A histidine on a helical face of glutathione S-transferase from Neoptera lay at the centre of this binding site, with basic residues beside it and a nonpolar patch nearby. A 91-residue minibinder met this face mainly through its first and third helices. All structures and outcomes here were computed, and none was tested experimentally.

Target sequence: MPIYLYSMPWSPPCRAVLLLAENLGLEIIPRLIDTRSKDHLKPEFVKVNPQHCVPTLDDNGFILWESRAILCYLVDQYGKNDSLYPKDPKKRALVNQRLYFDIGTLFPRLKQYFISVAFHGKDPDESQFQQIQEAVGFLEKFLEGQQWVAGDALTIADYNLLVSVADIQSVGLVLSSYPNVSRWFHRAKAAIKGTEEQIVEQSRVFGRLFQDQLKK

Starting binder: SQQDKDALELYSLDDKVYFFDLSKEEKREAVDRMKELAKRLAKNDKENKFKIEIKGIYKFLLRMLVKDGEPDLTKLLLKTIISSFKDKINP

The predicted pose of the binder on its target:
């Protein structure tokens, strides 16, 4: 039974979903939505998702958007066990805490900085970059004394934050000042399948959208 | 520890190669330094503490050097990996 993902290849939240799907052994069939060509505003997509955003999952007629909700759903529905998203309430709460940290703090700061330069052609704002540095500093502290972002085991929070941190680097943040994040980043990149495409190659695409505007 | 410091420097060089616009000479210098760090880690990481990370770094670096048309650097790096990590890469 095919599972479809309305997606754009370089989009960070889409890449987190695709990365998890590969590691669950799920075949996801992409339906390309190019937001720069306004594909997301077409009536046939708005019918599927009135918020007209990617990623949008179609699992045999079950429609779901919000990448972090999709990550939770895919493990609960298709995981062979609960290791990536534990059923234990305390462990699950810690995973959720890190997913909310990404959507509420880390990713919005990256997005604001990226969009202002890449799509609006503004000069990089040092104050916005400092906000990214502060958020990565929080992640540095979360990783003190543990191997993974939510505790002792690899979870969907690592999949999600790996993409955000890769893309933060692609817009100029140096990880050597954050040794716990640096160690974790390389650990996750090596341990998770598909990171050559979703982390290395697509972060370079993401970063090029930003860097090309700096040359002007 | 010195092993921790060597690993962090290796990670920093790996990130620099992927996410920064390096000149051909800067890329060569980074690869040369990464080779030296790999040799030292192979000698000193008796418990394979960094095995997974190092394996991943070299796998991705080799693929990138091929894509970027750097066959001389690719050959040098491959020879170093074989000579330095023979037992650690092929358990």
């Amino acid at each position: 039974m095919p599972i479809y993902l309305y997606s754009m290849p370089w989009s960070p939240p889409c890449r987190a979903v695709l990365l998890l799907a590969e590691n669950l052994g799920l075949e996801i069939i992409p339906r390309l939505i190019d937001t720069r060509s306004k594909d997301h505003l077409k009536p046939e997509f708005v019918k599927v998702n009135p918020q007209h955003c990617v990623p949008t999952l179609d699992d045999n007629g079950f429609i779901l958007w919000e990448s972090r909700a999709i990550l939770c759903y895919l493990v609960d529905q298709y995981g062979k066990n609960d290791s990536l998203y534990p059923k234990d309430p305390k462990k699950r709460a810690l995973v959720n805490q890190r997913l909310y940290f990404d959507i509420g703090t880390l990713f919005p700061r990256l997005k604001q900085y990226f969009i202002s330069v890449a799509f609006h052609g503004k000069d990089p704002d040092e104050s916005q970059f400092q906000q990214i540095q502060e958020a990565v500093g929080f992640l540095e502290k979360f990783l003190e004394g543990q191997q993974w972002v939510a505790g002792d085991a690899l979870t969907i929070a690592d999949y999600n934050l790996l993409v955000s941190v890769a893309d933060i680097q692609s817009v100029g943040l140096v990880l050597s000042s954050y040794p716990n994040v640096s160690r974790w980043f390389h650990r996750a990149k090596a341990a998770i399948k598909g990171t050559e495409e979703q982390i290395v190659e697509q972060s370079r695409v993401f970063g090029r959208l930003f860097q090309d505007q700096l040359k002007k | 520890s010195q092993q921790d410091k060597d690993a962090l420097e290796l990670y920093s060089l790996d990130d620099k190669v992927y996410f920064f616009d390096l000149s051909k000479e800067e890329k060569r210098e980074a690869v040369d330094r990464m080779k030296e760090l790999a040799k030292r880690l192979a000698k000193n990481d008796k418990e394979n503490k960094f095995k997974i990370e190092i394996k991943g770094i070299y796998k991705f670096l080799l693929r990138m050097l091929v894509k970027d048309g750097e066959p001389d650097l690719t050959k040098l790096l491959l020879k170093t990996i074989i000579s330095s990590f023979k037992d650690k890469i092929n358990p």

Each step applied mutations to the incumbent, the best design up to that point. Residues numbered above 160 belong to the target, and the rest to the binder.

## Step 1: Tyr11 and Phe60

With glutamate in place of Tyr11 and lysine in place of Phe60, the interface was predicted to bind far worse. No reliable complex emerged. Tyr11 had rested against the target's Arg183 and His186, and Phe60 against Lys189, Thr195, Glu196 and Val200. Exchanging both rings for charges probably sacrificed too much packing.

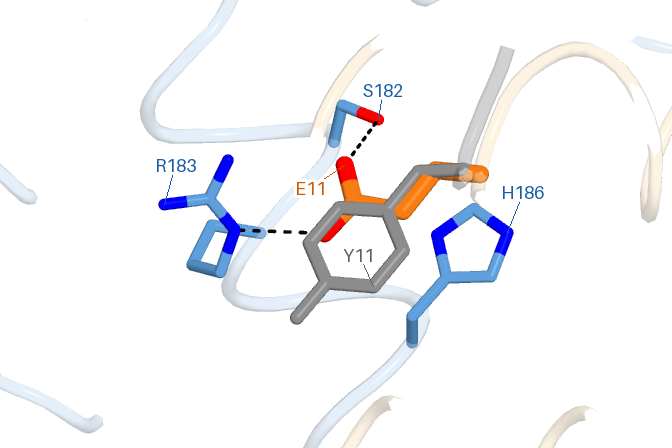
Glutamate (orange) in place of Tyr11 (gray), with the target's Ser182, Arg183 and His186 in blue. Each close-up shows one of several predicted models, with close polar atoms joined by dashes; the description keeps to bonds found in a majority of the models.

## Step 2: Asp15 and Lys67

Far weaker binding was computed for tyrosine in place of Asp15 and asparagine in place of Lys67. The binder's placement became uncertain. Asp15 had touched the target's Gln169 and hydrogen-bonded to His186, where a bulky ring may not fit. Neutral asparagine also could not reproduce Lys67's salt bridge to Glu201.

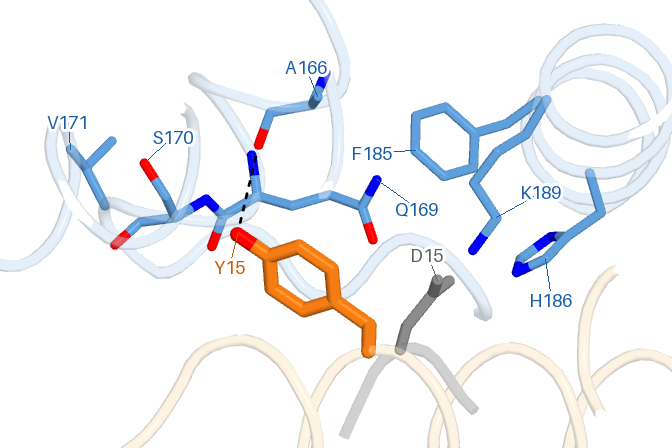
Tyrosine in place of Asp15, near the target's Gln169, Phe185 and His186.

## Step 3: Tyr11 and Arg63

Against the incumbent, valine in place of Tyr11 with tryptophan in place of Arg63 lost heavily on predicted affinity. No dependable arrangement was found. Short, branched valine may have covered the target's Arg183 and His186 poorly, while tryptophan replaced Arg63's salt bridge to Glu196 with bulk. Either could have been responsible.

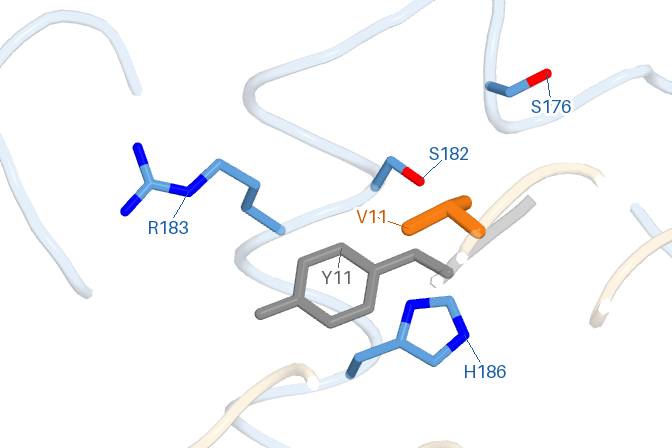
Valine in place of Tyr11, near the target's Arg183 and His186.

## Step 4: Phe60 and Met64

With tryptophan in place of Phe60 and arginine in place of Met64, the modelled interface bound worse. Of Phe60's target partners, the larger ring kept only Glu196. Met64 had merely grazed the target's Arg204, and arginine brought a like charge close to it. Poorer packing and repulsion may both have contributed.

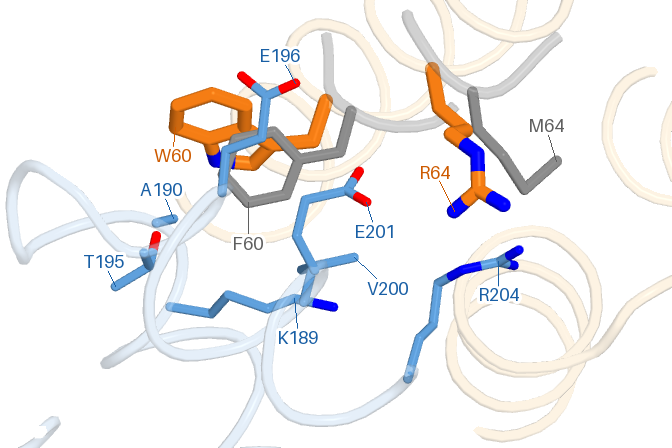
Tryptophan in place of Phe60 and arginine in place of Met64, near the target's Glu196, Val200 and Arg204.

## Step 5: Tyr11 and Met64

Computed binding was essentially unaltered by leucine in place of Tyr11 and phenylalanine in place of Met64, so the incumbent stayed. Leucine preserved the packing on the target's Arg183 and His186 and the backbone hydrogen bond to His186, suggesting that a ring was unnecessary here. Phe64 reached Glu196, Val200 and Glu201, without net benefit.

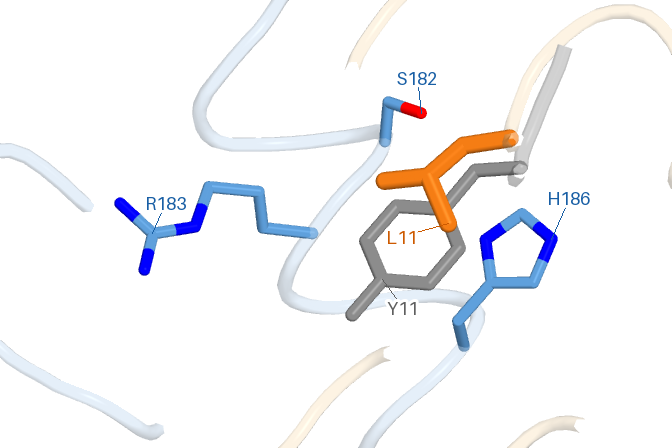
Leucine in place of Tyr11, near the target's Arg183 and His186.

## Step 6: Leu8 and Tyr11

The variant with asparagine in place of Leu8 and glutamate in place of Tyr11 fell far behind on predicted affinity. It found no trustworthy position on the target. Leu8 had lain against the target's Pro179 and Arg183, one helical turn from Tyr11, so the mutations probably stripped a continuous nonpolar surface from the first helix.

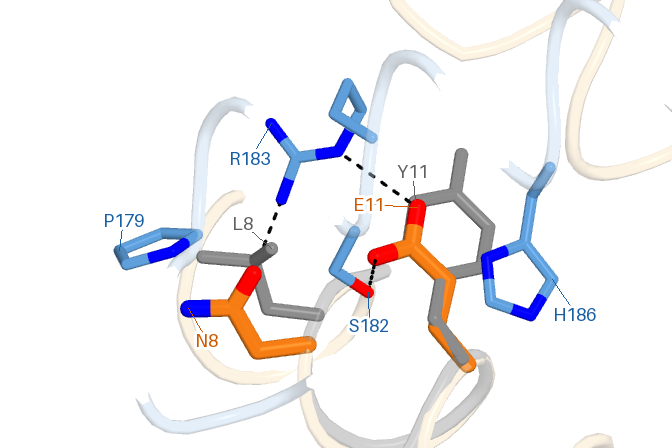
Asparagine in place of Leu8 and glutamate in place of Tyr11, near the target's Pro179, Arg183 and His186.

## Step 7: Phe19 and Arg63

With serine in place of Phe19 and tyrosine in place of Arg63, the interface was expected to bind about as before, and the incumbent stood. Serine gave up Phe19's packing on the target's Gln169 and Ser170. Tyr63 lost the salt bridge but lay against Glu196 and Glu201, hydrogen-bonding to the latter. Gains may have offset losses.

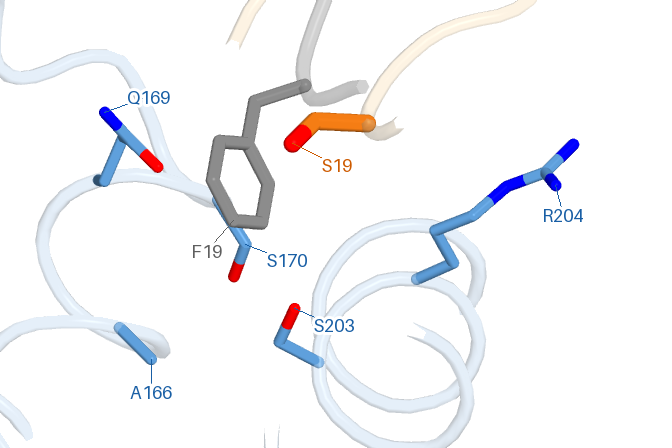
Serine in place of Phe19, near the target's Gln169 and Ser170.

## Step 8: Leu8 and Arg63

Little change in binding was computed for arginine in place of Leu8 and methionine in place of Arg63, and neither was kept. Arg8 still touched the target's Pro179, though no longer Arg183. Met63 stayed against Glu196 without a charge, again suggesting that this salt bridge was dispensable.

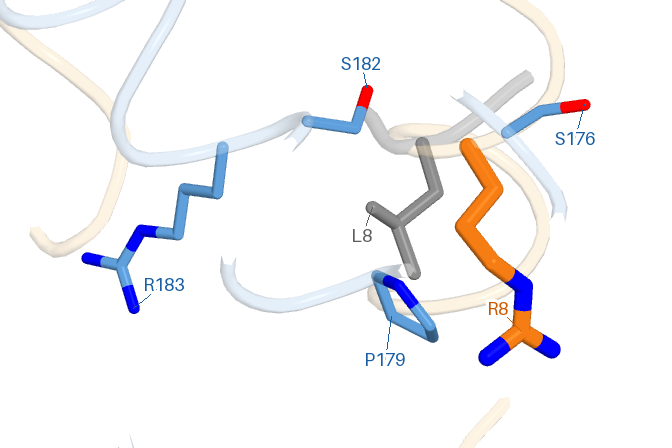
Arginine in place of Leu8, near the target's Pro179 and Arg183.

## Step 9: Leu8 and Tyr11

Glutamine in place of Leu8 with glutamate in place of Tyr11 trailed the incumbent badly on predicted affinity. The complex was again unresolved. Although Glu11 might have paired with the target's Arg183, it had now fared poorly with different partners. The site probably favored nonpolar cover over an opposite charge, though this mutation was never tried alone.

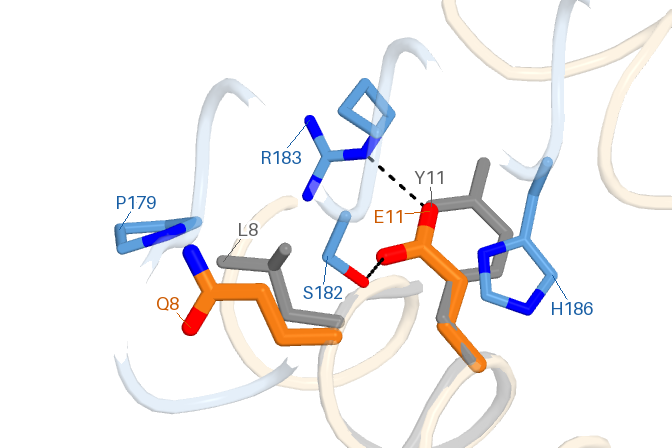
Glutamine in place of Leu8 and glutamate in place of Tyr11, near the target's Pro179, Arg183 and His186.

## Step 10: Ile57 and Met64

With glutamate in place of both Ile57 and Met64, the interface was predicted to bind much worse. No credible docking remained. Ile57 had packed against the target's His186, where burying a charge could be costly. Glu64 may also have been repelled by Glu196 and Glu201, which phenylalanine had reached from that position.

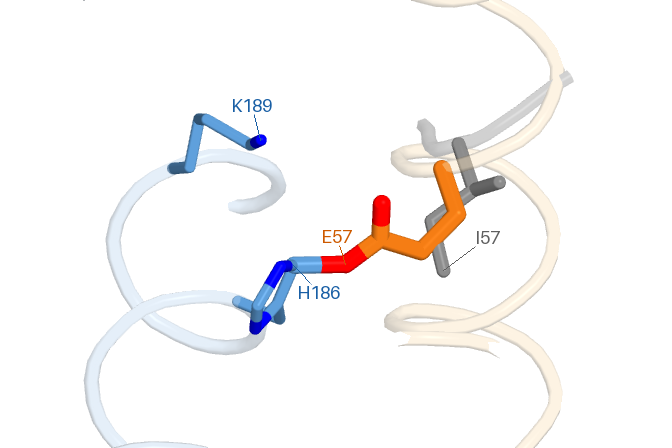
Glutamate in place of Ile57, near the target's His186 and Lys189.

## Step 11: Asp15 and Glu53

Much weaker binding was computed for isoleucine in place of Asp15 and serine in place of Glu53. The binder had no well-defined placement. Isoleucine could not make Asp15's hydrogen bond to the target's His186, and serine lacked the reach and charge of Glu53, which had touched His186 and formed a salt bridge with Arg187.

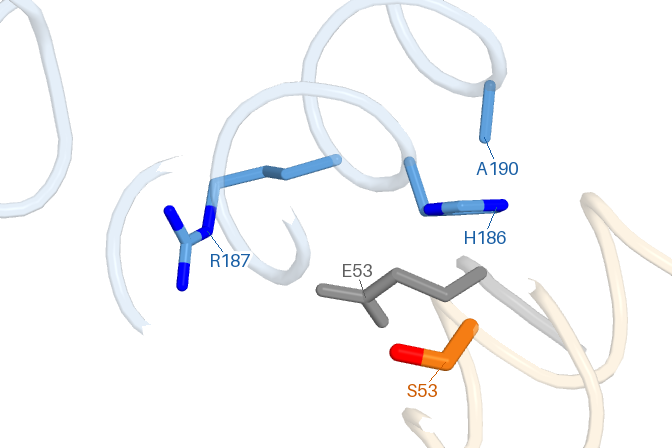
Serine in place of Glu53, laid onto the earlier design's pose near the target's His186 and Arg187.

## Step 12: Asp14 and Ile52

Against the incumbent, asparagine in place of Asp14 with methionine in place of Ile52 lost on predicted affinity. Asn14 still touched the target's His186, but without Asp14's hydrogen bond to it or salt bridge to Lys189. Met52 only brushed Ala190, where isoleucine had packed, and Tyr11's backbone hydrogen bond disappeared. The missing carboxylate was a plausible cause.

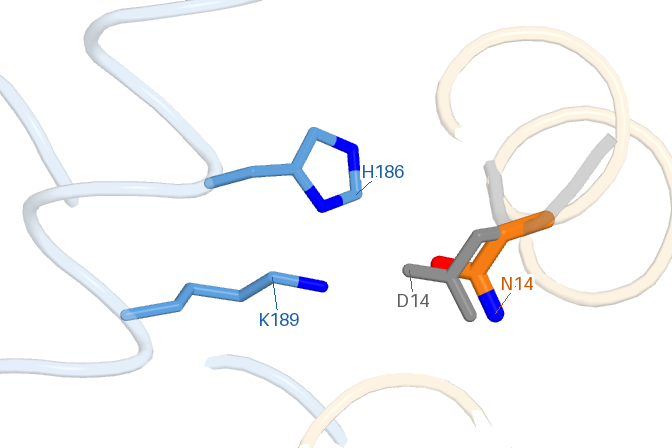
Asparagine in place of Asp14, near the target's His186 and Lys189.

## Step 13: Tyr18 and Asp72

With serine in place of Tyr18 and lysine in place of Asp72, the modelled interface bound better, and this variant became the incumbent. Tyr18 had leaned on the target's Val200, whereas Ser18 made a backbone hydrogen bond to Arg204. The binder's Phe19 moved from Gln169 and Ser170 onto Lys189, Ile199 and Val200, perhaps using the freed space. Position 72, on the fourth helix, made no lasting contact before or after, although its charge reversal may have contributed.

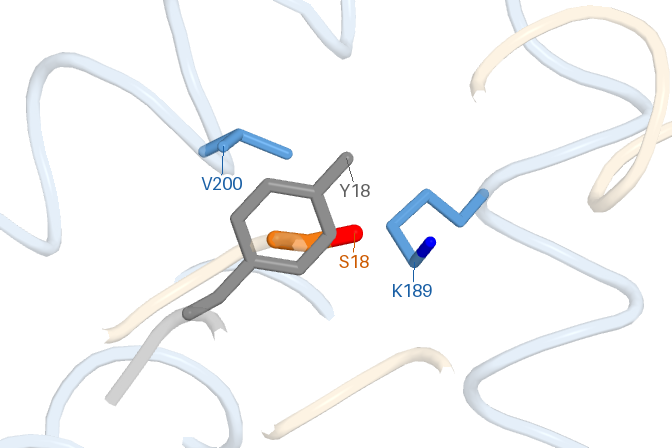
Serine in place of Tyr18, near the target's Lys189 and Val200.

## Step 14: Asp15 and Ile52

Far weaker binding was computed for isoleucine in place of Asp15 and tyrosine in place of Ile52. No convincing complex formed. Ile52 had by then settled against the target's Arg187, where tyrosine may have been too large. Every replacement of Asp15 had accompanied a large drop, implicating its hydrogen bond to His186 without isolating it.

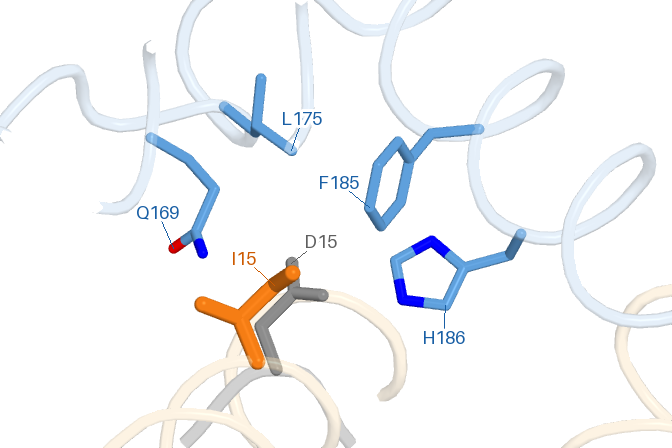
Isoleucine in place of Asp15, near the target's Gln169, Phe185 and His186.

## Step 15: Phe20 and Lys35

The variant with asparagine in place of Phe20 and isoleucine in place of Lys35 won on predicted affinity, and both mutations were kept. Loop position 20 retained its backbone hydrogen bond to the target's Arg204, while position 35, on the second helix, had no persistent contact either way. The binder's Ser18 gained packing on Val200, but Phe19 left Lys189 and Asp21 lost a salt bridge to Arg208. These contacts did not clearly explain the gain.

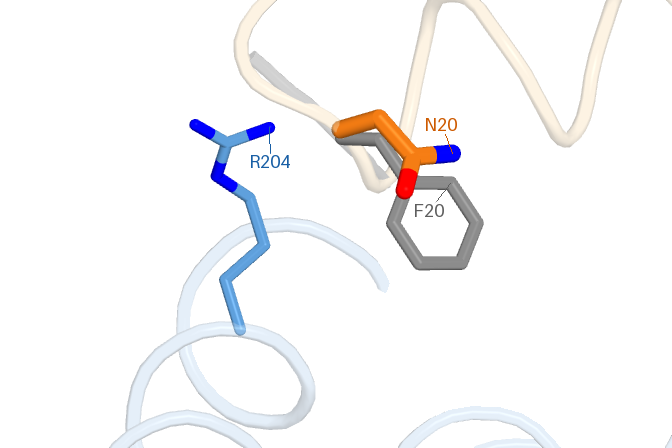
Asparagine in place of Phe20, near the target's Arg204.

## What the target favored

The best design carried Ser18, Asn20, Ile35 and Lys72. It was predicted, with a confidently modelled interface, to bind far better than the starting binder.

Final binder: SQQDKDALELYSLDDKVSFNDLSKEEKREAVDRMIELAKRLAKNDKENKFKIEIKGIYKFLLRMLVKDGEPKLTKLLLKTIISSFKDKINP

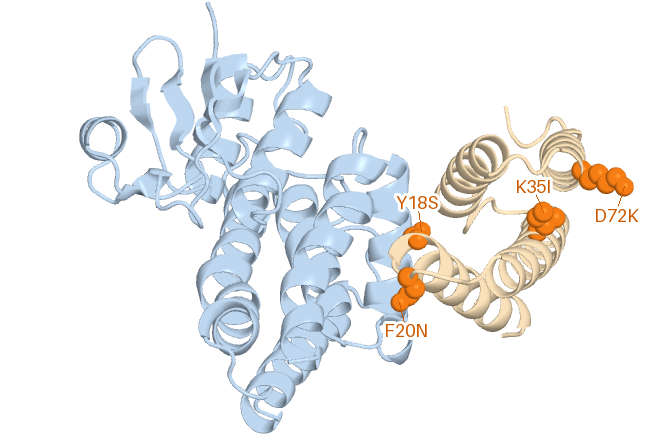
The final complex, with the target pale blue, the binder pale orange and side chains differing from the start as orange spheres.

The predictions favored surrounding the target's His186 with nonpolar packing and acidic side chains. On the binder, that meant tyrosine or leucine at 11, aspartates at 14 and 15 hydrogen-bonding to the histidine, and Ile52 beside Glu53. Asp14 and Glu53 also paired with the target's Lys189 and Arg187.

Further along, the best design combined small Ser18 with Phe19 resting on the target's Phe185, Ile199, Val200 and Ser203, while binder residues 18, 20 and 21 made polar contacts with Arg204. Positions 8 and 63 tolerated some variety.

Since mutations always came in pairs, the warnings remained inferences. The predictions argued against glutamate at 11 or 57, removing the acids at 14, 15 or 53, replacing Phe60 with lysine or tryptophan, and placing a charge at 64.